# Side-chain chemistry at a nanobody interface with a PsiF repeat protein

A surface crowded with charges poses a difficult problem for a binder, because each polar group buried on contact gives up its water and needs a partner in return. The site studied here, on a PsiF repeat-containing protein from Pseudomonadaceae, was largely helical and rich in acidic and basic side chains, with few hydrophobic ones between them. All structures and effects on binding came from computational prediction, and none from experiment.

Target sequence: MKLKRVAAMLLALLATQTQAGFQKDREAFDKRQTELDLRCESAREAKLAPLREAAFQDCMRTTRNSRAESECRRKTAGENGNRAGGTPRFYDLPACVEAFEHKRQRP

Starting nanobody, 117 residues: QVQLVESGGGLVQPGGSLRLSCAASRSISNILSAGWYRQAPGKERESVASHIIGRPPRYADSVKGRFTISRDNAKNTVYLQMNSLKPEDTAVYYCTTLWKGQPDFSWGQGTQVTVSS

A model of the two together, with the target as the first chain:
């Protein structure tokens, strides 16, 4: 077996291992991104839930009928930190900053 | 507080299909995310499908094109459609949800899926 043929086979094997390494790195990256995005949503809800409850209590104070609880739950259920023309709230939390910074590094 | 009950697991031949159901004790119109995880014997639990409401669903590379997460608000149920099943899909499958007002994820008890040749 000539030395040039052995060298060519070794180079092909190294190239294959490099491609498999990139695929494994991307899979690990995407798994981590999924977990970071979920942590961000959980952290945001920890901040939004008390605001949603406060809005519900304000609604209950001003709604004077027998359906107040169901109406106020419905009216305040959509409180998620979005406002018309405004920036969604609580994406500045550490969990969300980590998720955004990780996403920017996607190969 | 929220109870999640998975069903629809079982024994199936390779190439077969199963639909997993995750029935919730509260209205799923109030969820912020839904997902499916699986754990095979001797392996770490891994995300299979994840859906943050308002974003496209995400899937593990090993199941893309074969599995689909969905939900039916009227039936109060989250689903995982599993097609073209392989022996490596054998695992206990867990439903998970994030709910408005509850910043911690809720988990079901799991349903066994076995794909045997």
């Amino acid at each position: 077996m000539k030395l040039k043929r052995v060298a060519a086979m070794l180079l092909a094997l190294l190239a294959t291992q490099t491609q498999a390494g990139f695929q494994k790195d991307r899979e690990a990256f995407d798994k981590r991104q999924t977990e970071l995005d979920l942590r961000c949503e959980s952290a945001r809800e920890a901040k939004l839930a008390p605001l949603r409850e406060a809005a519900f209590q304000d609604c209950m104070r001003t709604t004077r009928n027998s359906r107040a609880e169901s109406e106020c739950r419905r009216k305040t259920a959509g409180e998620n930190g979005n406002r018309a023309g405004g920036t969604p709230r609580f994406y500045d939390l550490p969990a969300c900053v980590e998720a955004f910074e990780h996403k920017r590094q996607r190969p | 507080q929220v109870q999640l009950v998975e069903s629809g697991g079982g024994l199936v031949q390779p190439g077969g299909s199963l639909r997993l159901s995750c029935a919730a004790s509260r209205s799923i119109s109030n969820i912020l995310s839904a997902g499916w995880y699986r754990q095979a014997p001797g392996k770490e639990r891994e995300s299979v499908a994840s859906h943050i409401i308002g974003r496209p669903p995400r899937y593990a590379d090993s199941v893309k094109g074969r599995f689909t997460i969905s939900r039916d608000n009227a039936k109060n149920t989250v689903y995982l459609q599993m097609n073209s099943l392989k022996p490596e899909d054998t695992a206990v499958y867990y439903c998970t949800t994030l709910w408005k007002g509850q910043p911690d994820f809720s988990w079901g008890q799991g349903t066994q899926v076995t794909v045997s040749s």

Numbering ran sequentially along each chain rather than by an antibody convention. In the starting model, the binder's CDR2 formed salt bridges from Arg55 and Arg58 to target Glu41 and Asp37, respectively, while its CDR3 lay along the helix from target Leu38 to Arg52. Each variant was built from, and compared with, the best design so far, termed the incumbent.

## 1. p.Ile53Ser, p.Gly54Glu and p.Lys100Gln

According to the prediction, this variant bound better than the starting design, and it became the incumbent. In CDR2, Ser53 and Glu54 made marginal contacts where their predecessors had no consistent partner. In CDR3, Gln100 stayed against target Arg52 and exchanged a hydrogen bond to the Ala77 backbone for one to Thr76.

The pose also shifted: framework Glu44 paired with target Lys31, and framework Asp61 left the like charges of target Glu27 and Asp30. Relieved repulsion may have helped, but no single edit could be credited.

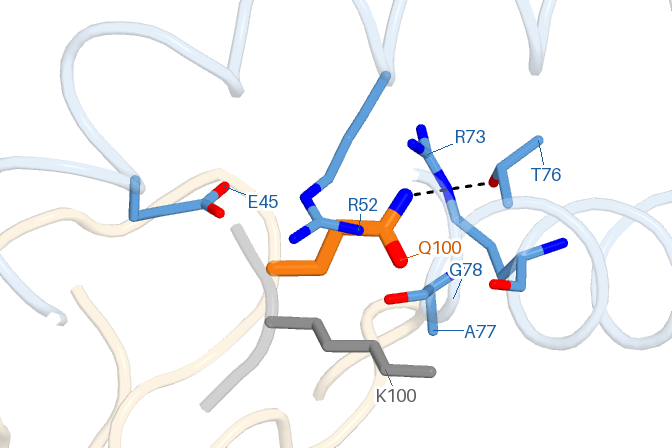
The p.Lys100Gln edit near target Arg52, Thr76 and Ala77, with the old side chain gray, the new one orange and target residues blue. In every panel, a dashed line is a polar contact in that particular model; some don't hold up in repeat predictions, and the text doesn't count them.

## 2. p.Gln100Glu

The p.Gln100Glu edit likely disfavored complex formation strongly. No reliable pose emerged, although target Arg52 might have seemed a natural partner for an acid. Glutamate lacks the amide that could donate a hydrogen bond to target Thr76, and its charge may have been unwelcome near target Glu45.

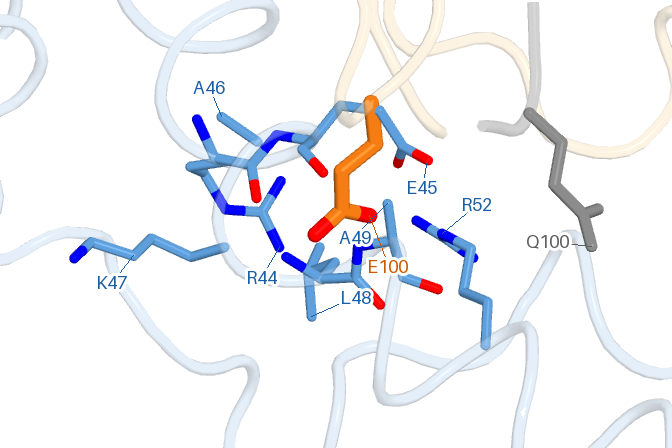
The p.Gln100Glu variant laid onto the earlier pose, with target Glu45 and Arg52.

## 3. p.Ile28Glu, p.Asn30Tyr and p.Pro103Tyr

With these edits, the binder was predicted to underperform the incumbent badly, and its placement became uncertain. In CDR1, Ile28 had grazed target Glu69 and Arg73, and Asn30 had hydrogen-bonded to the Arg73 backbone. In CDR3, Pro103 had rested against target Glu45 and Ala46. The tyrosines may have been too bulky, but the effects could not be separated.

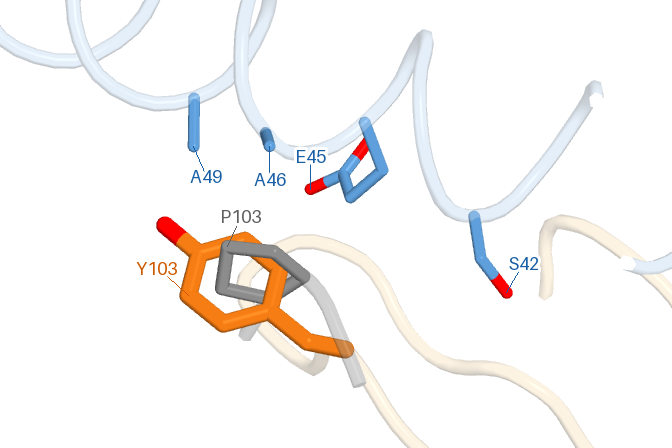
The p.Pro103Tyr edit beside target Ser42, Glu45 and Ala46.

## 4. p.Ile28Met, p.Leu32Met and p.Gly101Asp

According to the prediction, this variant bound far worse than the incumbent. It yielded no trustworthy complex. CDR1 Leu32 had contacted target Glu45, Arg52 and Ala77, and the backbone of CDR3 Gly101 had hydrogen-bonded to that same glutamate. An aspartate there could repel it, although the methionines may also have contributed.

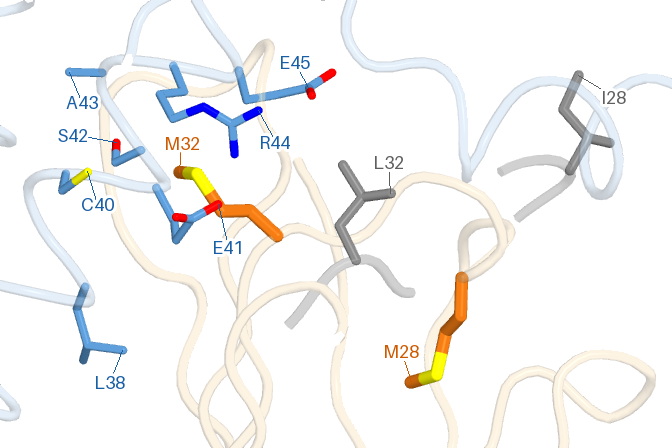
The p.Leu32Met and p.Ile28Met edits laid onto the earlier pose, with target Glu41, Arg44 and Glu45.

## 5. p.Leu32Ile

The p.Leu32Ile edit likely hindered complex formation severely. The pose moved, and the isoleucine kept contact with target Glu45 but lost Arg52 and Ala77. Because these isomers differ only in where they branch, the result suggested that shape mattered beyond hydrophobicity.

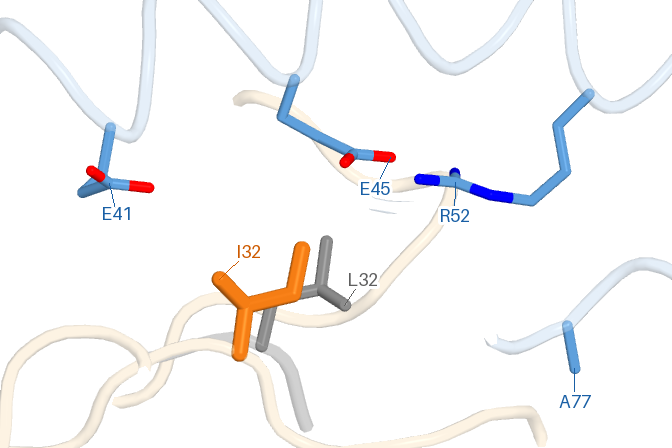
The p.Leu32Ile edit among target Glu45, Arg52 and Ala77.

## 6. p.Ile52His

With p.Ile52His, the modelled binder fell far short of the incumbent. CDR2 Ile52 had leaned against target Glu41, whereas the histidine variant could not be placed with confidence. A rigid, polar ring may have been a poor substitute for aliphatic packing.

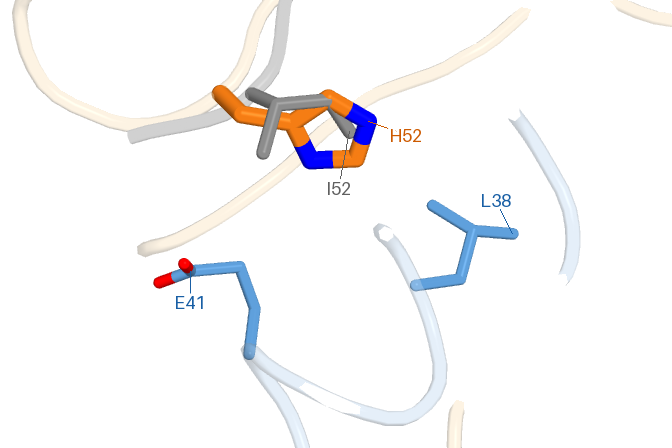
The p.Ile52His variant laid onto the earlier pose, with target Leu38 and Glu41.

## 7. p.Pro103Leu

The prediction had p.Pro103Leu binding much worse than the incumbent, with no dependable pose. Besides touching target Glu45 and Ala46, Pro103 had made a backbone hydrogen bond to target Ser42. Its compact ring probably held CDR3 in a suitable shape, which would also fit the earlier tyrosine result.

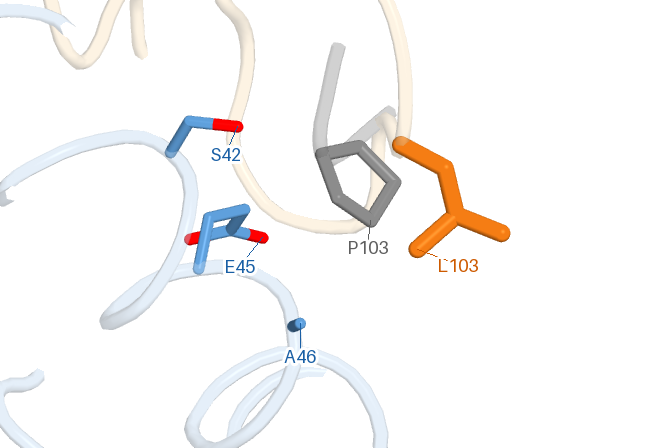
The p.Pro103Leu variant laid onto the earlier pose, with target Ser42, Glu45 and Ala46.

## 8. p.Phe105Tyr

The p.Phe105Tyr edit likely left complex formation about unchanged, and it was not kept. The CDR3 ring still covered target Leu38 and Ser42, and the added hydroxyl offered a donor for the new hydrogen bond to the Leu38 backbone. That bond may only have repaid the cost of shedding water.

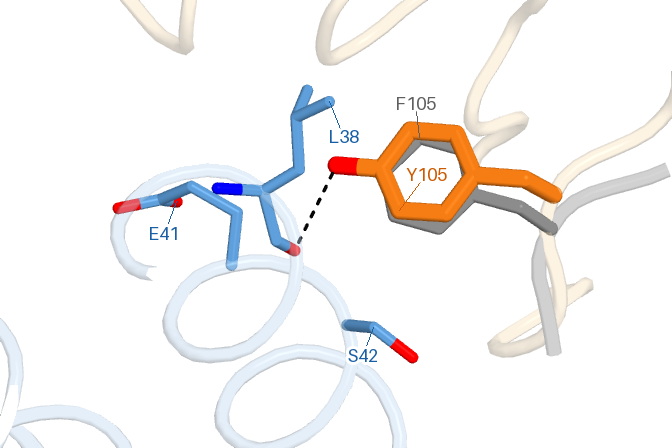
The p.Phe105Tyr edit beside target Leu38, Glu41 and Ser42.

## 9. p.Ile28Gly, p.Arg55Ser and p.Asp104Arg

This combination was computed to underperform the incumbent. Ser55 lost the arginine's salt bridges to target Asp37 and Glu41, Gly28 had no lasting partner, and CDR3 Arg104 only skimmed target Ser42, as the aspartate had. Binder Asp61 also approached target Glu27 again. The lost bridges were a plausible cause, though not isolated.

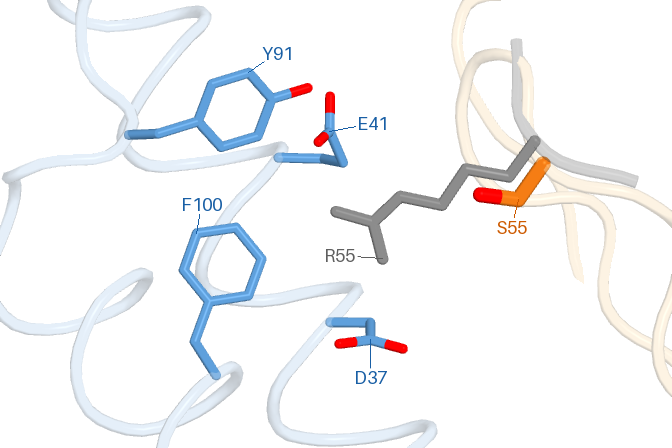
The p.Arg55Ser edit with target Asp37 and Glu41.

## 10. p.Arg55Leu

According to the prediction, p.Arg55Leu bound far worse than the incumbent. No convincing pose remained. Leucine could not replace the salt bridges to target Asp37 and Glu41, and probably left those carboxylates facing a nonpolar group.

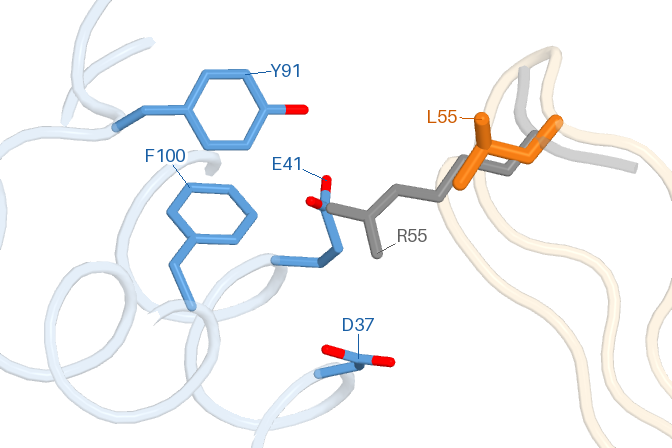
The p.Arg55Leu variant laid onto the earlier pose, with target Asp37 and Glu41.

## 11. p.Arg55Lys

The p.Arg55Lys edit likely disfavored complex formation. Despite keeping the positive charge, lysine made no persistent contact with the target. Arginine's longer reach and broad guanidinium group therefore appeared important for engaging target Asp37 and Glu41.

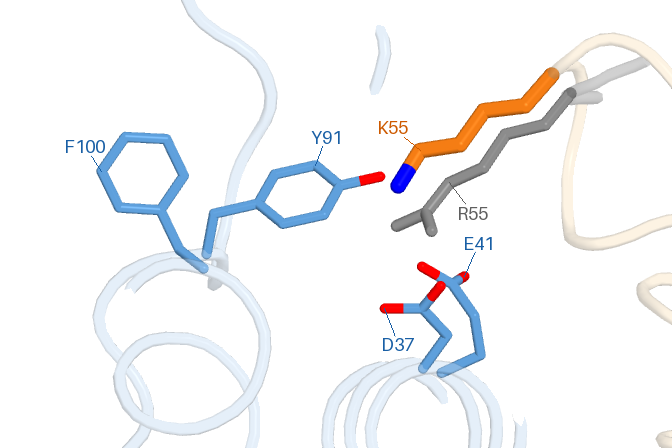
The p.Arg55Lys edit with target Asp37, Glu41 and Tyr91.

## 12. p.Glu54Tyr

With p.Glu54Tyr, the binder was predicted to underperform the incumbent. Glu54 had only brushed target Gly78, whereas the tyrosine lay against target Asn80 and hydrogen-bonded to it. These added contacts did not explain the decline.

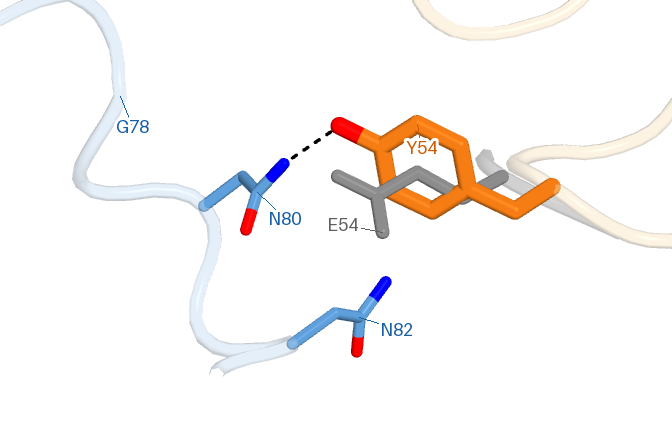
The p.Glu54Tyr edit near target Gly78, Asn80 and Asn82.

## 13. p.Ile52Phe

In the prediction, p.Ile52Phe bound much worse than the incumbent and lacked a credible pose. Since both polar histidine and nonpolar phenylalanine had fared poorly, ring shape or bulk beside target Glu41 seemed a likelier obstacle than polarity alone.

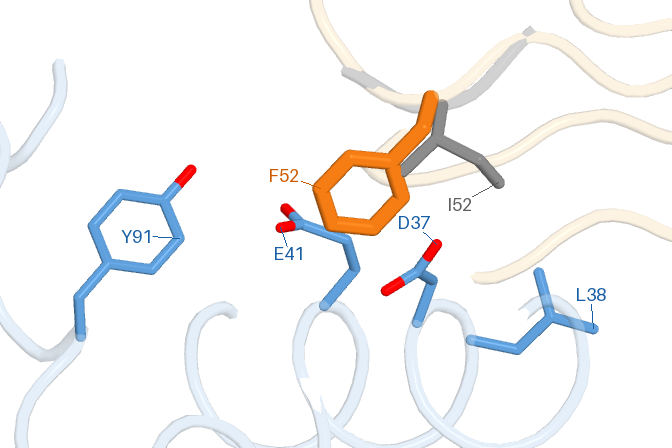
The p.Ile52Phe variant laid onto the earlier pose, with target Asp37, Leu38 and Glu41.

## 14. p.Leu32Tyr, p.Ser53Thr and p.Phe105Ile

Together, these edits likely disfavored complex formation strongly, leaving the pose unresolved. They enlarged the sensitive Leu32, added a methyl group near target Glu41 and Arg44, and removed the ring over target Leu38 and Ser42. Any of these changes could have been responsible.

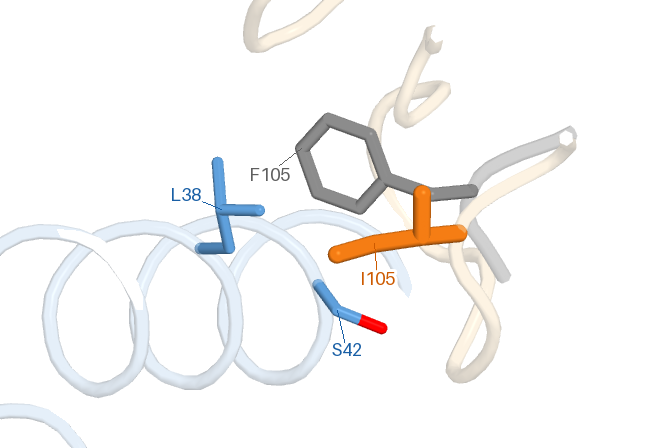
The p.Phe105Ile edit laid onto the earlier pose, with target Leu38 and Ser42.

## 15. p.Leu98Arg

With p.Leu98Arg, the modelled binder lagged far behind the incumbent and could not be positioned reliably. CDR3 Leu98 had nestled against target Glu41 and Ser42. Although an acid was nearby, the space probably suited a compact hydrophobic group better than a long, charged one.

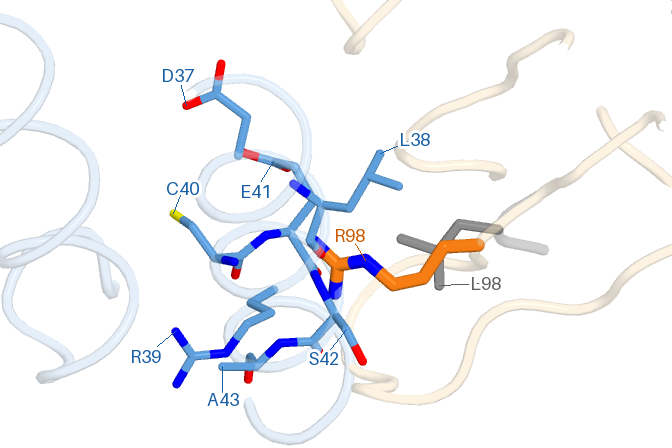
The p.Leu98Arg variant laid onto the earlier pose, with target Leu38, Glu41 and Ser42.

## 16. p.Ile52Leu

According to the prediction, p.Ile52Leu bound better than the incumbent, which it replaced. Leucine kept the contact with target Glu41 and also reached Asp37. Binder Glu54 now lay against target Glu79 and made a backbone hydrogen bond to it, although their like charges were close, as were those of binder Arg58 and target Lys103. Moving the branch point outward may have seated CDR2 better without introducing a ring.

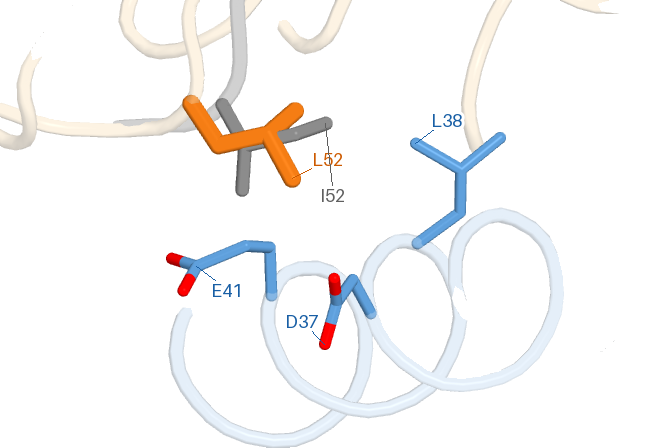
The p.Ile52Leu edit beside target Asp37, Leu38 and Glu41.

## 17. p.Ser53His, p.Glu54Arg and p.Arg55Tyr

These edits likely impaired complex formation greatly, and no well-defined pose was found. In the incumbent, Ser53 and the Glu54 backbone had hydrogen-bonded to target Glu79, and Arg55 had paired with target Glu41. Any benefit from placing an arginine near Glu79 was apparently outweighed, perhaps by the loss of Arg55, but the edits were not separated.

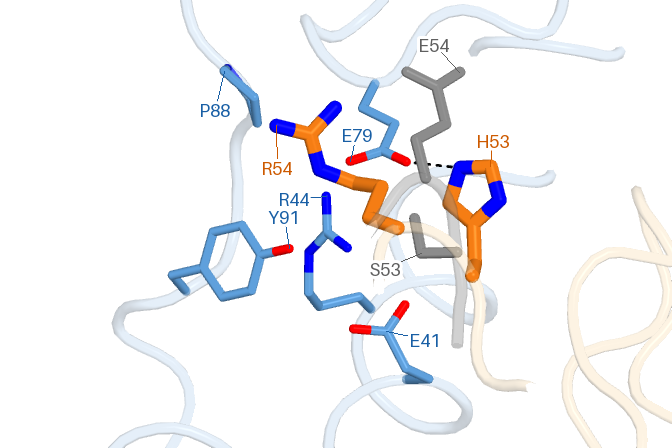
The p.Ser53His and p.Glu54Arg edits with target Glu41, Arg44 and Glu79.

## The final design and the requirements of the site

The best design was variant 16, carrying p.Ile52Leu, p.Ile53Ser, p.Gly54Glu and p.Lys100Gln. It was predicted to bind far better than the starting nanobody, with a moderately confident interface.

Final sequence: QVQLVESGGGLVQPGGSLRLSCAASRSISNILSAGWYRQAPGKERESVASHLSERPPRYADSVKGRFTISRDNAKNTVYLQMNSLKPEDTAVYYCTTLWQGQPDFSWGQGTQVTVSS

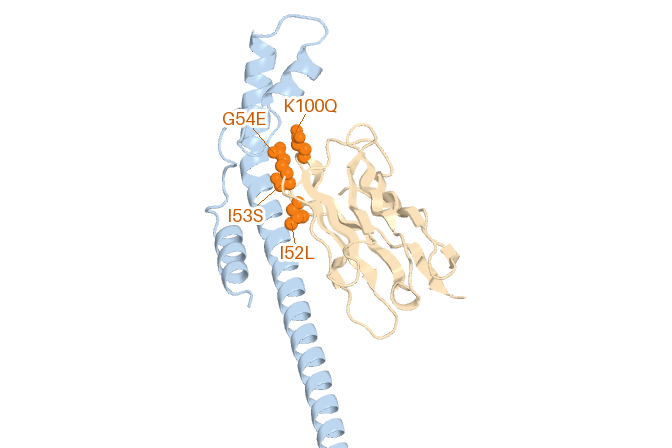
The final complex, with the target pale blue, the binder pale orange and side chains differing from the start as orange spheres.

The predictions favored a binder that surrounded target Glu41 and Glu45 with closely fitting aliphatic groups and a few well-placed polar partners. Leucine was preferred at binder positions 32, 52 and 98, arginine at 55 for its salt bridge to Glu41, and proline at 103 against the helix. Position 100 suited glutamine over glutamate, and position 105 accepted phenylalanine or tyrosine over target Leu38. Binder Ser53, Glu54 and Gly101 supplied hydrogen bonds in the final model, although their individual value was less certain.

The predictions argued against rings at binder position 52, isoleucine at 32, tyrosine at 54, arginine at 98 and even lysine in place of Arg55. A complementary charge or an extra hydrogen bond was not sufficient on this surface, where the models favored side chains of the appropriate shape and reach.